# Substitutions in a minibinder against a Paenibacillus BC1872 family protein

The binder covers a surface of the target, a BC1872 family protein from an unclassified Paenibacillus, that consists of β-strands and the adjoining loops and helices. The strands present methionine, phenylalanine and isoleucine side chains, interspersed with charged residues. The binder has 74 residues in four helices.

Target sequence: MTREQIIDKWETLDPRARDAWVALAVFKWRIMGDQIFPPEGEQLRSSKVQYEDGRFSIILPNYTTDIAAAWTVVDESAKWGGMQIGCYGKPDARYYEVYTYTDTHPYSYPIDITKETAPEAIGLAAIIAKLSTAK

Starting binder sequence: MEKELVEKFLEVGKEVFGENYDEEKFLKDLEELKKDYSEKELQNLLDDLEEMKNMSKEDFEYFHKIVVKQVLGQ

Backbone model:
Amino acid sequence: MTREQIIDKWETLDPRARDAWVALAVFKWRIMGDQIFPPEGEQLRSSKVQYEDGRFSIILPNYTTDIAAAWTVVDESAKWGGMQIGCYGKPDARYYEVYTYTDTHPYSYPIDITKETAPEAIGLAAIIAKLSTAK
Amino acid sequence: MEKELVEKFLEVGKEVFGENYDEEKFLKDLEELKKDYSEKELQNLLDDLEEMKNMSKEDFEYFHKIVVKQVLGQ
Repeated sequence: MTREQIIDKWETLDPRARDAWVALAVFKWRIMGDQIFPPEGEQLRSSKVQYEDGRFSIILPNYTTDIAAAWTVVDESAKWGGMQIGCYGKPDARYYEVYTYTDTHPYSYPIDITKETAPEAIGLAAIIAKLSTAK
Repeated sequence: MEKELVEKFLEVGKEVFGENYDEEKFLKDLEELKKDYSEKELQNLLDDLEEMKNMSKEDFEYFHKIVVKQVLGQ
């Protein structure tokens, strides 16, 4: 996908679909049979919650709305050169800028994303880093 | 890749997805995963798929809907 295609798709997604896309692009979550899975083995067990009736669900972190979850994306970005995160503007009109690189060609294709919240900027920048082509 | 392992994937997949099972699509997804996965890693995936039998039905449908309609855009 091009950077523009990723941005256009991102704008059509609700927050939980954005979170799923971060999991797939950044954390190697998988799709099999149109269902999402945490990474195999140990991570499936650490990414689930068990209900009182003995059934379970998966824990999809709120990567794009929760700063603690978004920070795990920042930590993961160390594998492709890390992220610079700036908070700017006035207290009542803040914006956040995330600067990073593409995974395949670090330092060759800078990524610069600005959003009104840090988790959103981090999430989108990371998806572009992992999925964008050189265009 | 062992024929037996693929046959186990198909059997478990049919049980997990039930009425929504699409064997052709499931095989496509499996063939793509096989490109990057060892036989041990594929066995771990099969174990994960087996665990999905016990997933909350409401939550399974919720995540399936997000994946199909938004992430995949189908």

All structures are computed, and every effect comes from comparing predicted interfaces rather than from measurement. Each design is made from the parent, the best design up to that point. Substitutions always refer to the binder.

## Asp48Ile

Asp48, in binder helix 3, forms a salt bridge with target Arg30 and lies against target Leu44. In the Asp48Ile variant, predicted recognition of the target is far poorer than in the parent. No reliable bound arrangement emerges, but a branched hydrocarbon is plausibly a poor replacement for a carboxylate beside an arginine.

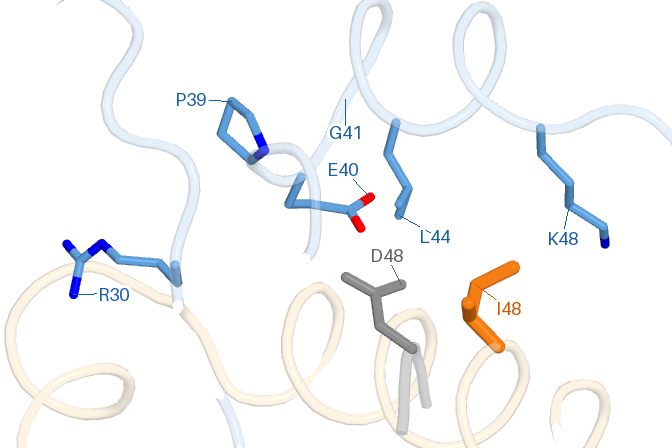
Asp48Ile, with the old side chain in gray, the new one in orange, and target residues including Arg30 and Leu44 in blue. These views use one predicted model apiece and draw its polar contacts as dashes; some don't hold up in repeat predictions, and the text doesn't count them.

## Met55Leu/Phe60Met/Val68Phe

Binder loop residue Met55 touches target Phe56, Ser57 and Ile58, and its backbone hydrogen-bonds to target Arg55. In helix 4, Phe60 and Val68 meet target Gln35 and Asp34, respectively. The variant's predicted affinity is lower than the parent's.

The new side chains keep the same neighbors, but the bond to target Arg55 disappears, as does a salt bridge from binder Lys25 to target Asp34. These losses may outweigh the hydrogen bonds gained elsewhere.

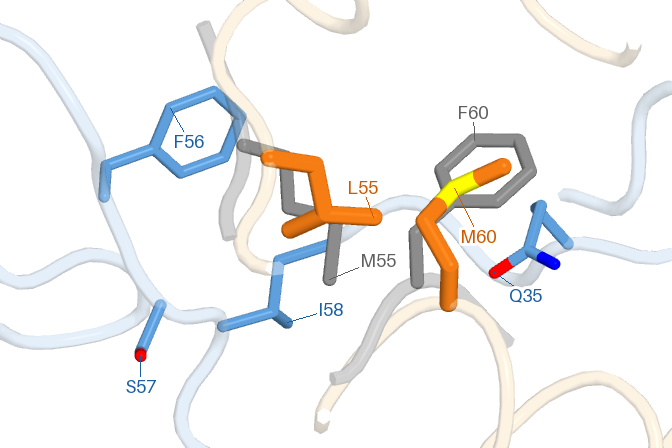
Met55Leu and Phe60Met beside target Gln35, Phe56, Ser57 and Ile58.

## Leu45Tyr

Leu45, in binder helix 3, rests against target Arg30. In modelled binding, Leu45Tyr and the parent are roughly tied, and the parent is retained. The tyrosine also reaches target Phe37, while target Arg30 switches its salt bridge from binder Asp48 to Asp36. The larger ring seems to redistribute contacts without net benefit.

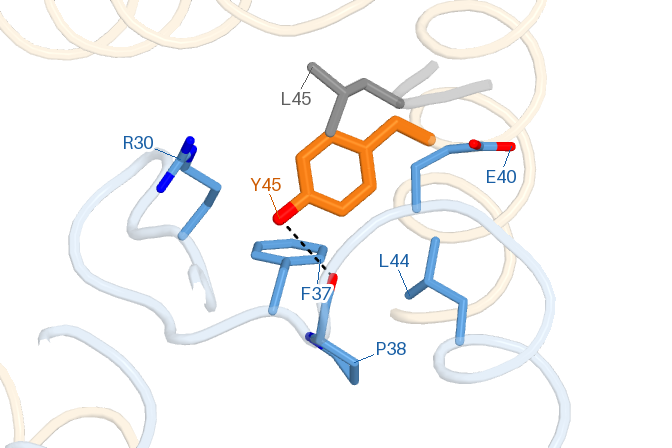
Leu45Tyr with target Arg30, Phe37 and nearby residues.

## Phe17Gln/His64Tyr/Gln70Phe

Phe17, in binder helix 1, covers target Gly33 and Gln35. In helix 4, His64 touches target Asp34, and Gln70 hydrogen-bonds to the backbone and side chain of target Asp14. If these substitutions are made, the binder is expected to bind far worse.

The variant cannot be placed with confidence. Phenylalanine cannot supply the hydrogen bonds of Gln70, and position 17 loses its ring, so either change could contribute.

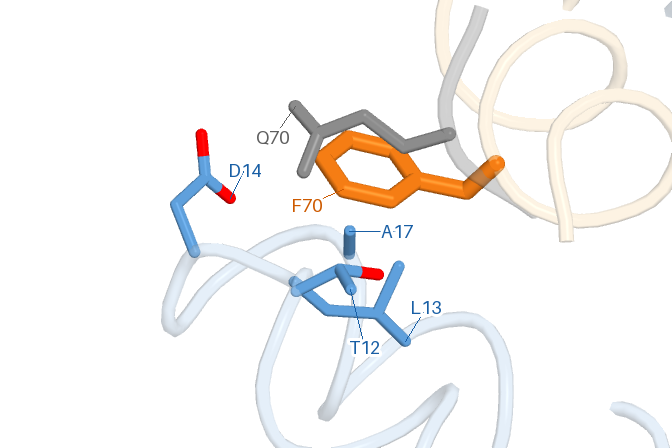
Gln70Phe, overlaid on the parent's pose, near target Asp14 and Ala17.

## Phe17Ile/Asp48Arg/Glu51Asp

Binder Phe17 contacts target Gly33 and Gln35, while Asp48 and Glu51 in helix 3 pair with target Arg30 and Lys48, respectively. Computed recognition of the target is much weaker in this variant than in the parent. Its bound position is uncertain. Arginine at 48 may repel target Arg30, and the shorter acid at 51 may struggle to reach its partner.

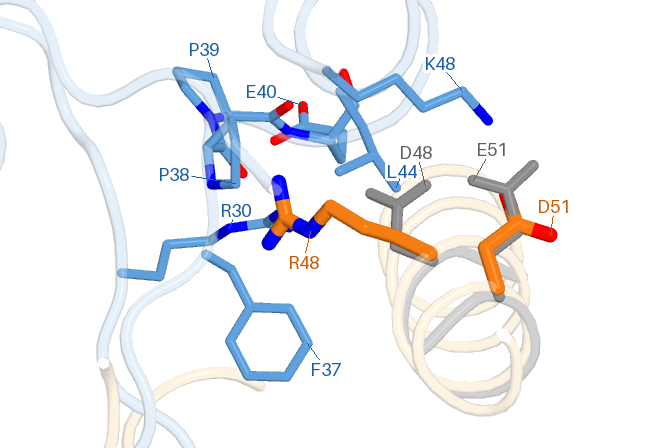
Asp48Arg and Glu51Asp, overlaid on the parent's pose, near target Arg30, Leu44 and Lys48.

## Tyr21Phe/Leu33Ile/Lys34Glu

Leu33, in binder helix 2, touches target Met32, whereas its neighbor Lys34 and the loop residue Tyr21 make no persistent target contact. Predicted affinity is higher than the parent's, and this design becomes the parent.

Ile33 touches both Met32 and Arg30 of the target. Binder Leu49 also gains contact with target Met32, and binder Glu51 with target Arg45. Better packing around the methionine is a plausible cause, although Phe21 and Glu34, still without steady contacts, could act indirectly.

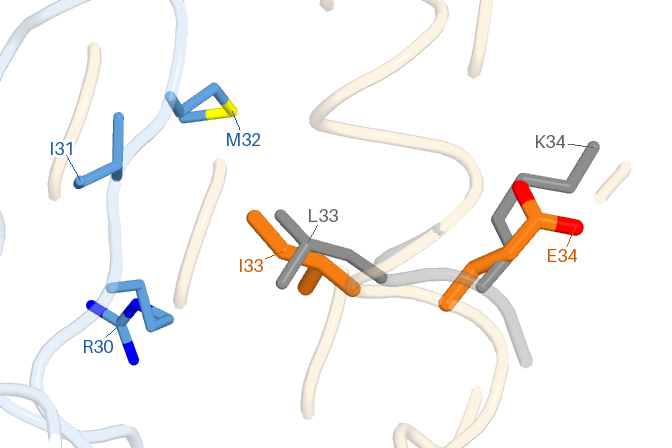
Leu33Ile and Lys34Glu with target Arg30, Ile31 and Met32.

## Phe9Lys/Glu51Asp/Lys53Gln

Phe9, in binder helix 1, lies against target Met32. In helix 3, Glu51 now forms salt bridges with target Arg45 and Lys48, and the Lys53 backbone bonds to target Arg55. The predicted binding comparison strongly favors the parent. No dependable complex is obtained, but a charge in the nonpolar cluster around target Met32 is a likely liability, as is shortening the acid at 51.

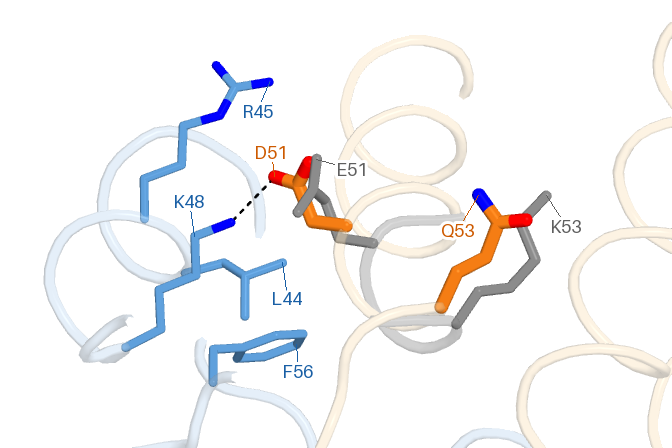
Glu51Asp and Lys53Gln with target Arg45, Lys48 and Phe56.

## Asp48Asn/Ser56Gly/Val71Gln

In this parent, Asp48 hydrogen-bonds to the backbone of target Leu44. Loop residue Ser56 touches target Tyr51 and pairs backbone to backbone with target Phe56, and the Val71 backbone in helix 4 bonds to target Lys9. With these substitutions, the binder is predicted to bind far worse.

The new contacts cannot be assigned reliably. Loss of the charge at 48, or a loop loosened by glycine, might be responsible.

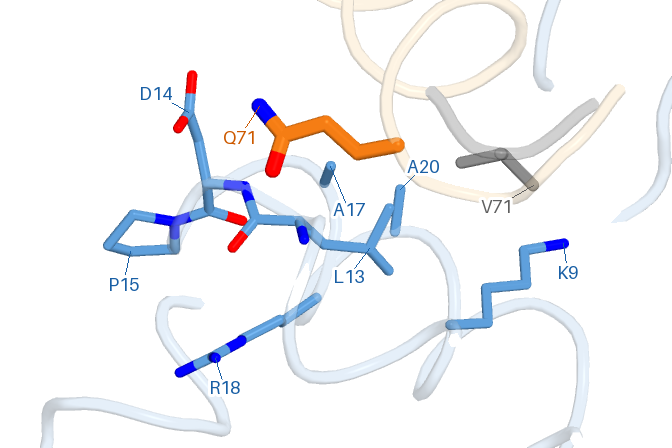
Val71Gln, overlaid on the parent's pose, near target Lys9, Asp14 and Ala17.

## Glu51Gln/Met52Ala/Val68Thr

Binder Glu51 pairs with target Arg45 and Lys48, the adjacent Met52 covers target Phe37 and Leu44, and Val68 meets target Asp34. In the variant, modelled recognition falls far below that of the parent.

Gln51 still touches target Arg45 but forms neither salt bridge, Ala52 reaches only target Phe37, and Thr68 stays beside target Asp34. The binder loop at 55 and 56 also loses contacts. Removing charge and bulk together probably weakens the hold of helix 3.

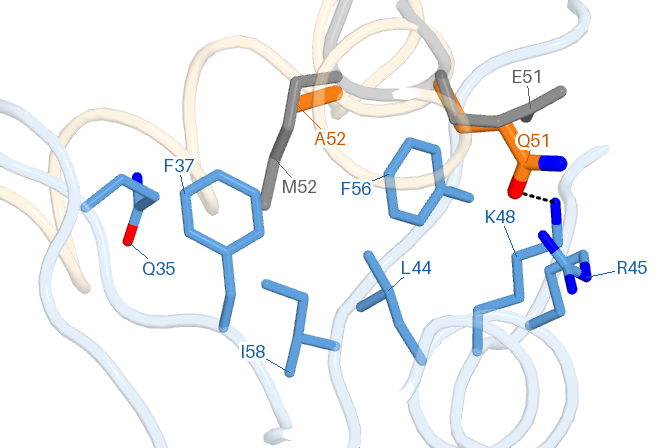
Glu51Gln and Met52Ala with target Phe37, Leu44, Arg45 and Lys48.

## Leu45Glu/Asn54Glu/Asp59Asn

In binder helix 3, Leu45 now touches target Met32, and Asn54 pairs with the backbone of target Phe56. Asp59, in helix 4, hydrogen-bonds to target Tyr51 and Ser57. The variant's computed affinity is far lower than the parent's.

Its placement on the target is unresolved. A carboxylate beside the methionine is probably unfavorable, and asparagine may accept hydrogen bonds from the target hydroxyls less well than aspartate.

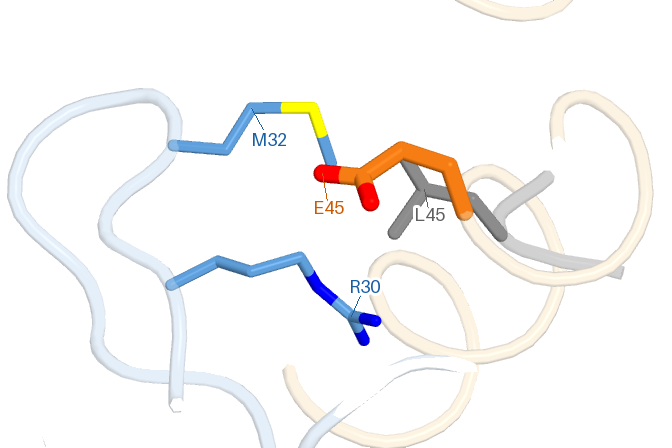
Leu45Glu, overlaid on the parent's pose, beside target Arg30 and Met32.

## Asp29Glu/Glu41Lys/Met52Val

Asp29, in binder helix 2, touches target Met32 and bonds to the backbone of target Gly33. In helix 3, Glu41 sits near the like-charged target Glu40, and Met52 contacts target Phe37 and Leu44. In predicted binding, the advantage goes to the parent.

Glu29 preserves the old contacts, Lys41 only grazes target Glu40, and Val52 retains target Phe37 alone. Binder Leu49, Met55 and Phe60 also lose contacts, suggesting that charge reversal does not compensate for looser packing.

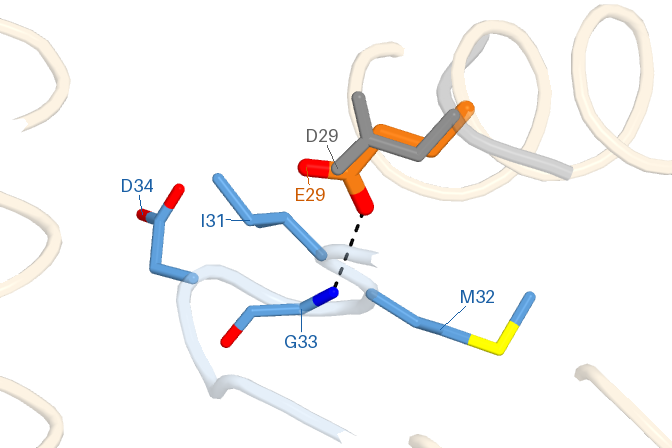
Asp29Glu beside target Met32, Gly33 and Asp34.

## Phe17Tyr/Asn54Tyr/Phe63Trp

Binder Phe17 lies on target Gly33 and Gln35, Asn54 pairs with target Phe56, and Phe63 in helix 4 contacts target Ile36, Ile58 and Leu60. If these substitutions are made, the binder is expected to bind better, and all three are carried forward.

Tyr17 gains a hydrogen bond to the backbone of target Met32. Trp63 exchanges target Ile36 for Arg16, while Tyr54 only brushes target Phe56 in this model. The added hydroxyl at 17 and the broader ring at 63 are plausible contributors, though neither is tested alone.

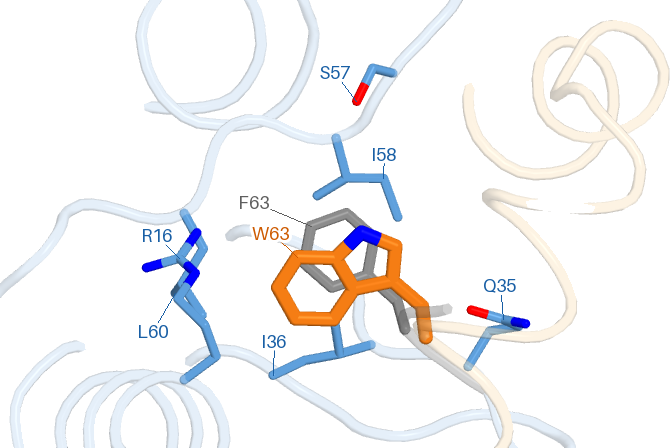
Phe63Trp among target Arg16, Ile36, Ile58 and Leu60.

## His64Arg

His64, in binder helix 4, rests against target Asp34. In the His64Arg variant, predicted recognition improves over the parent, which it replaces.

Arg64 touches the same aspartate, and binder Ser56 regains its backbone hydrogen bond with target Phe56. A positive charge near the acid is likely favorable, but no salt bridge appears, so the local contacts do not fully explain the gain.

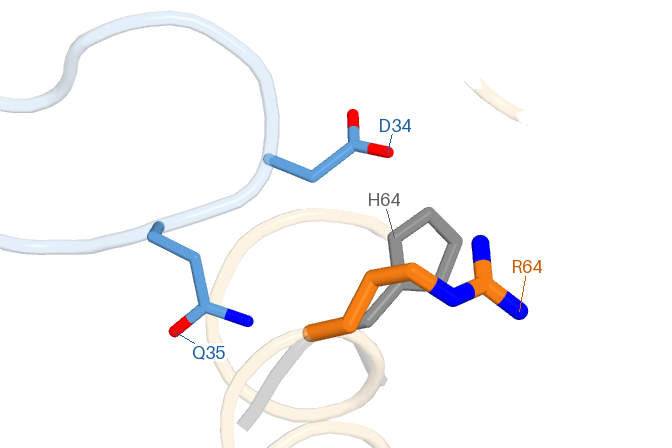
His64Arg beside target Asp34 and Gln35.

## Asp48Glu/Val67Ala/Leu72Met

Binder Asp48 now touches target Phe37. In helix 4, Val67 sits among target Ile31, Asp34, Gln35 and Ile36, and Leu72 meets target Ile31. Modelled affinity is far lower for the variant than for the parent.

Ala67 loses both isoleucines, Met72 has no lasting contact, and Glu48 shifts to target Leu44. The salt bridge from binder Asp36 to target Arg30 also disappears. Reduced hydrophobic contact along helix 4 probably accounts for part of the decline.

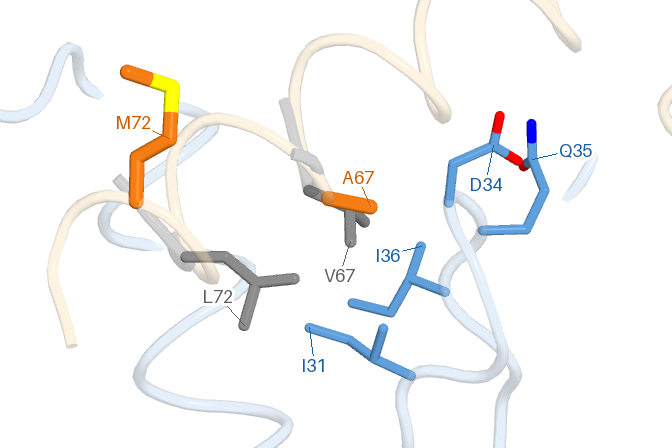
Val67Ala and Leu72Met with target Ile31, Asp34, Gln35 and Ile36.

## Glu41Gln

Glu41, in binder helix 3, lies against target Glu40 despite their like charges. Predicted binding is about even between variant and parent, so the parent stays. Gln41 removes the charge opposition and bonds to the backbone of target Glu40, but binder Asn44, Ser56 and Asp59 lose hydrogen bonds. These effects may cancel.

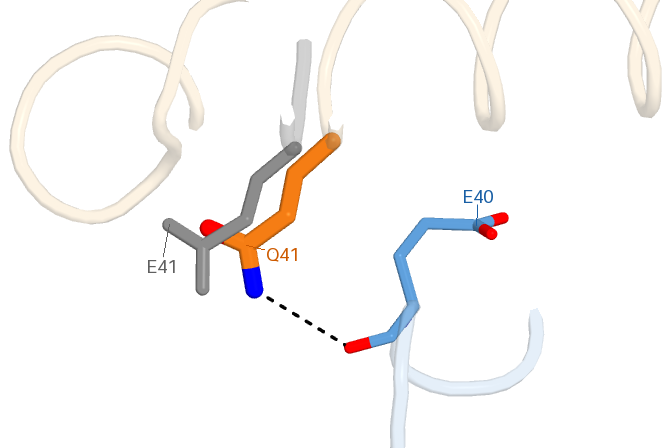
Glu41Gln beside target Glu40.

## Ile33Val/Leu49Phe/Asp59Pro

Binder Ile33 touches target Arg30 and Met32, Leu49 in helix 3 spans target Met32 and Phe37, and Asp59 bonds to target Tyr51 and Ser57. With these substitutions, the binder is predicted to bind far worse.

Val33 no longer reaches target Arg30, Phe49 keeps the same partners, and Pro59 touches its neighbors without hydrogen bonding. Binder Tyr17 also trades its bond to target Met32 for one to target Asp34. Lost polar contacts and rearrangement around the methionine may both matter.

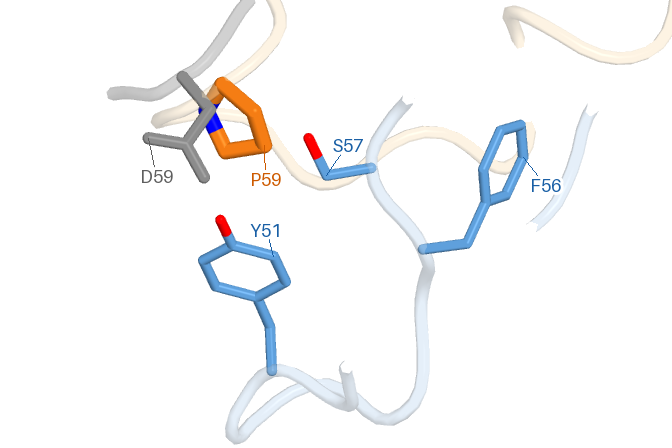
Asp59Pro with target Tyr51, Phe56 and Ser57.

## Tyr54His/Asp59Pro/Gln70Glu

In the parent, Tyr54 pairs with the backbone of target Phe56, Asp59 bonds to target Tyr51 and Ser57, and Gln70 bonds to target Asp14. Computed recognition is poorer in the variant than in the parent.

His54 keeps the backbone pairing, but Pro59 again lacks the hydrogen bonds. Glu70 bonds only to the backbone of target Asp14 and brings a like charge close to its side chain. The changes at 59 and 70 are therefore the likelier causes.

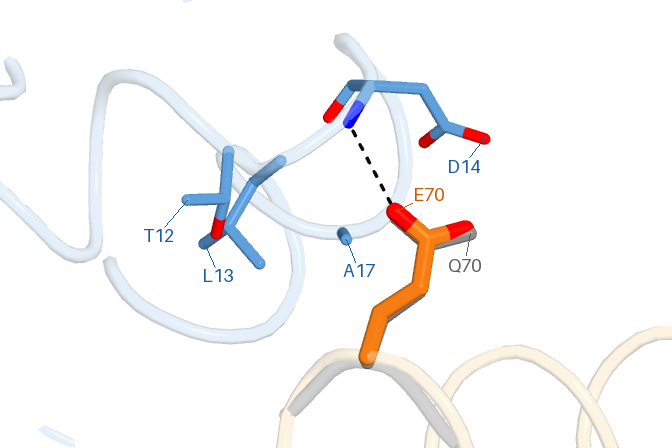
Gln70Glu near target Thr12, Leu13, Asp14 and Ala17.

## The resulting design and the target's preferences

The best design overall is Phe17Tyr/Tyr21Phe/Leu33Ile/Lys34Glu/Asn54Tyr/Phe63Trp/His64Arg. It is predicted to bind far better than the starting design, and its interface is modelled with confidence.

Final binder sequence: MEKELVEKFLEVGKEVYGENFDEEKFLKDLEEIEKDYSEKELQNLLDDLEEMKYMSKEDFEYWRKIVVKQVLGQ

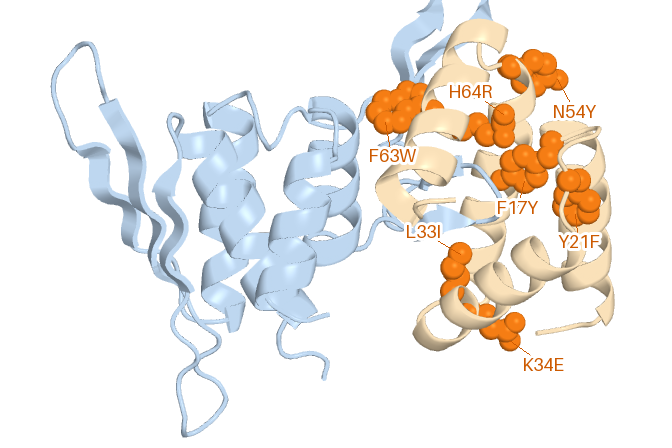
The final complex, with the target in pale blue, the binder in pale orange, and side chains that differ from the start as orange spheres.

The predictions favor a nonpolar cluster around target Met32 and Phe37, supplied by binder Phe9, Phe26, Leu30, Ile33, Leu45, Leu49 and Met52, with Tyr17 bonding to the target backbone. Along helix 4, they favor a large aromatic residue at 63, arginine at 64 beside target Asp34, and aliphatic side chains at 67 and 72 that reach target Ile31. Of the retained substitutions, only His64Arg is assessed alone.

The preferred polar groups on the binder are aspartate at 48, glutamate at 51 facing target Lys48, aspartate at 59 for target Tyr51 and Ser57, and a neutral amide at 70 for target Asp14. The backbone of binder residues 53 to 56 adds hydrogen bonds to target Arg55 and Phe56. Tyrosine at 45 and glutamine at 41 are tolerated.

The predictions disfavor new charges in the nonpolar cluster, smaller side chains at 52 or 67, loss of the ring at 17, and replacement of the acids at 48, 51 and 59. Apart from Asp48Ile, these cautions are inferred from designs carrying several substitutions at once.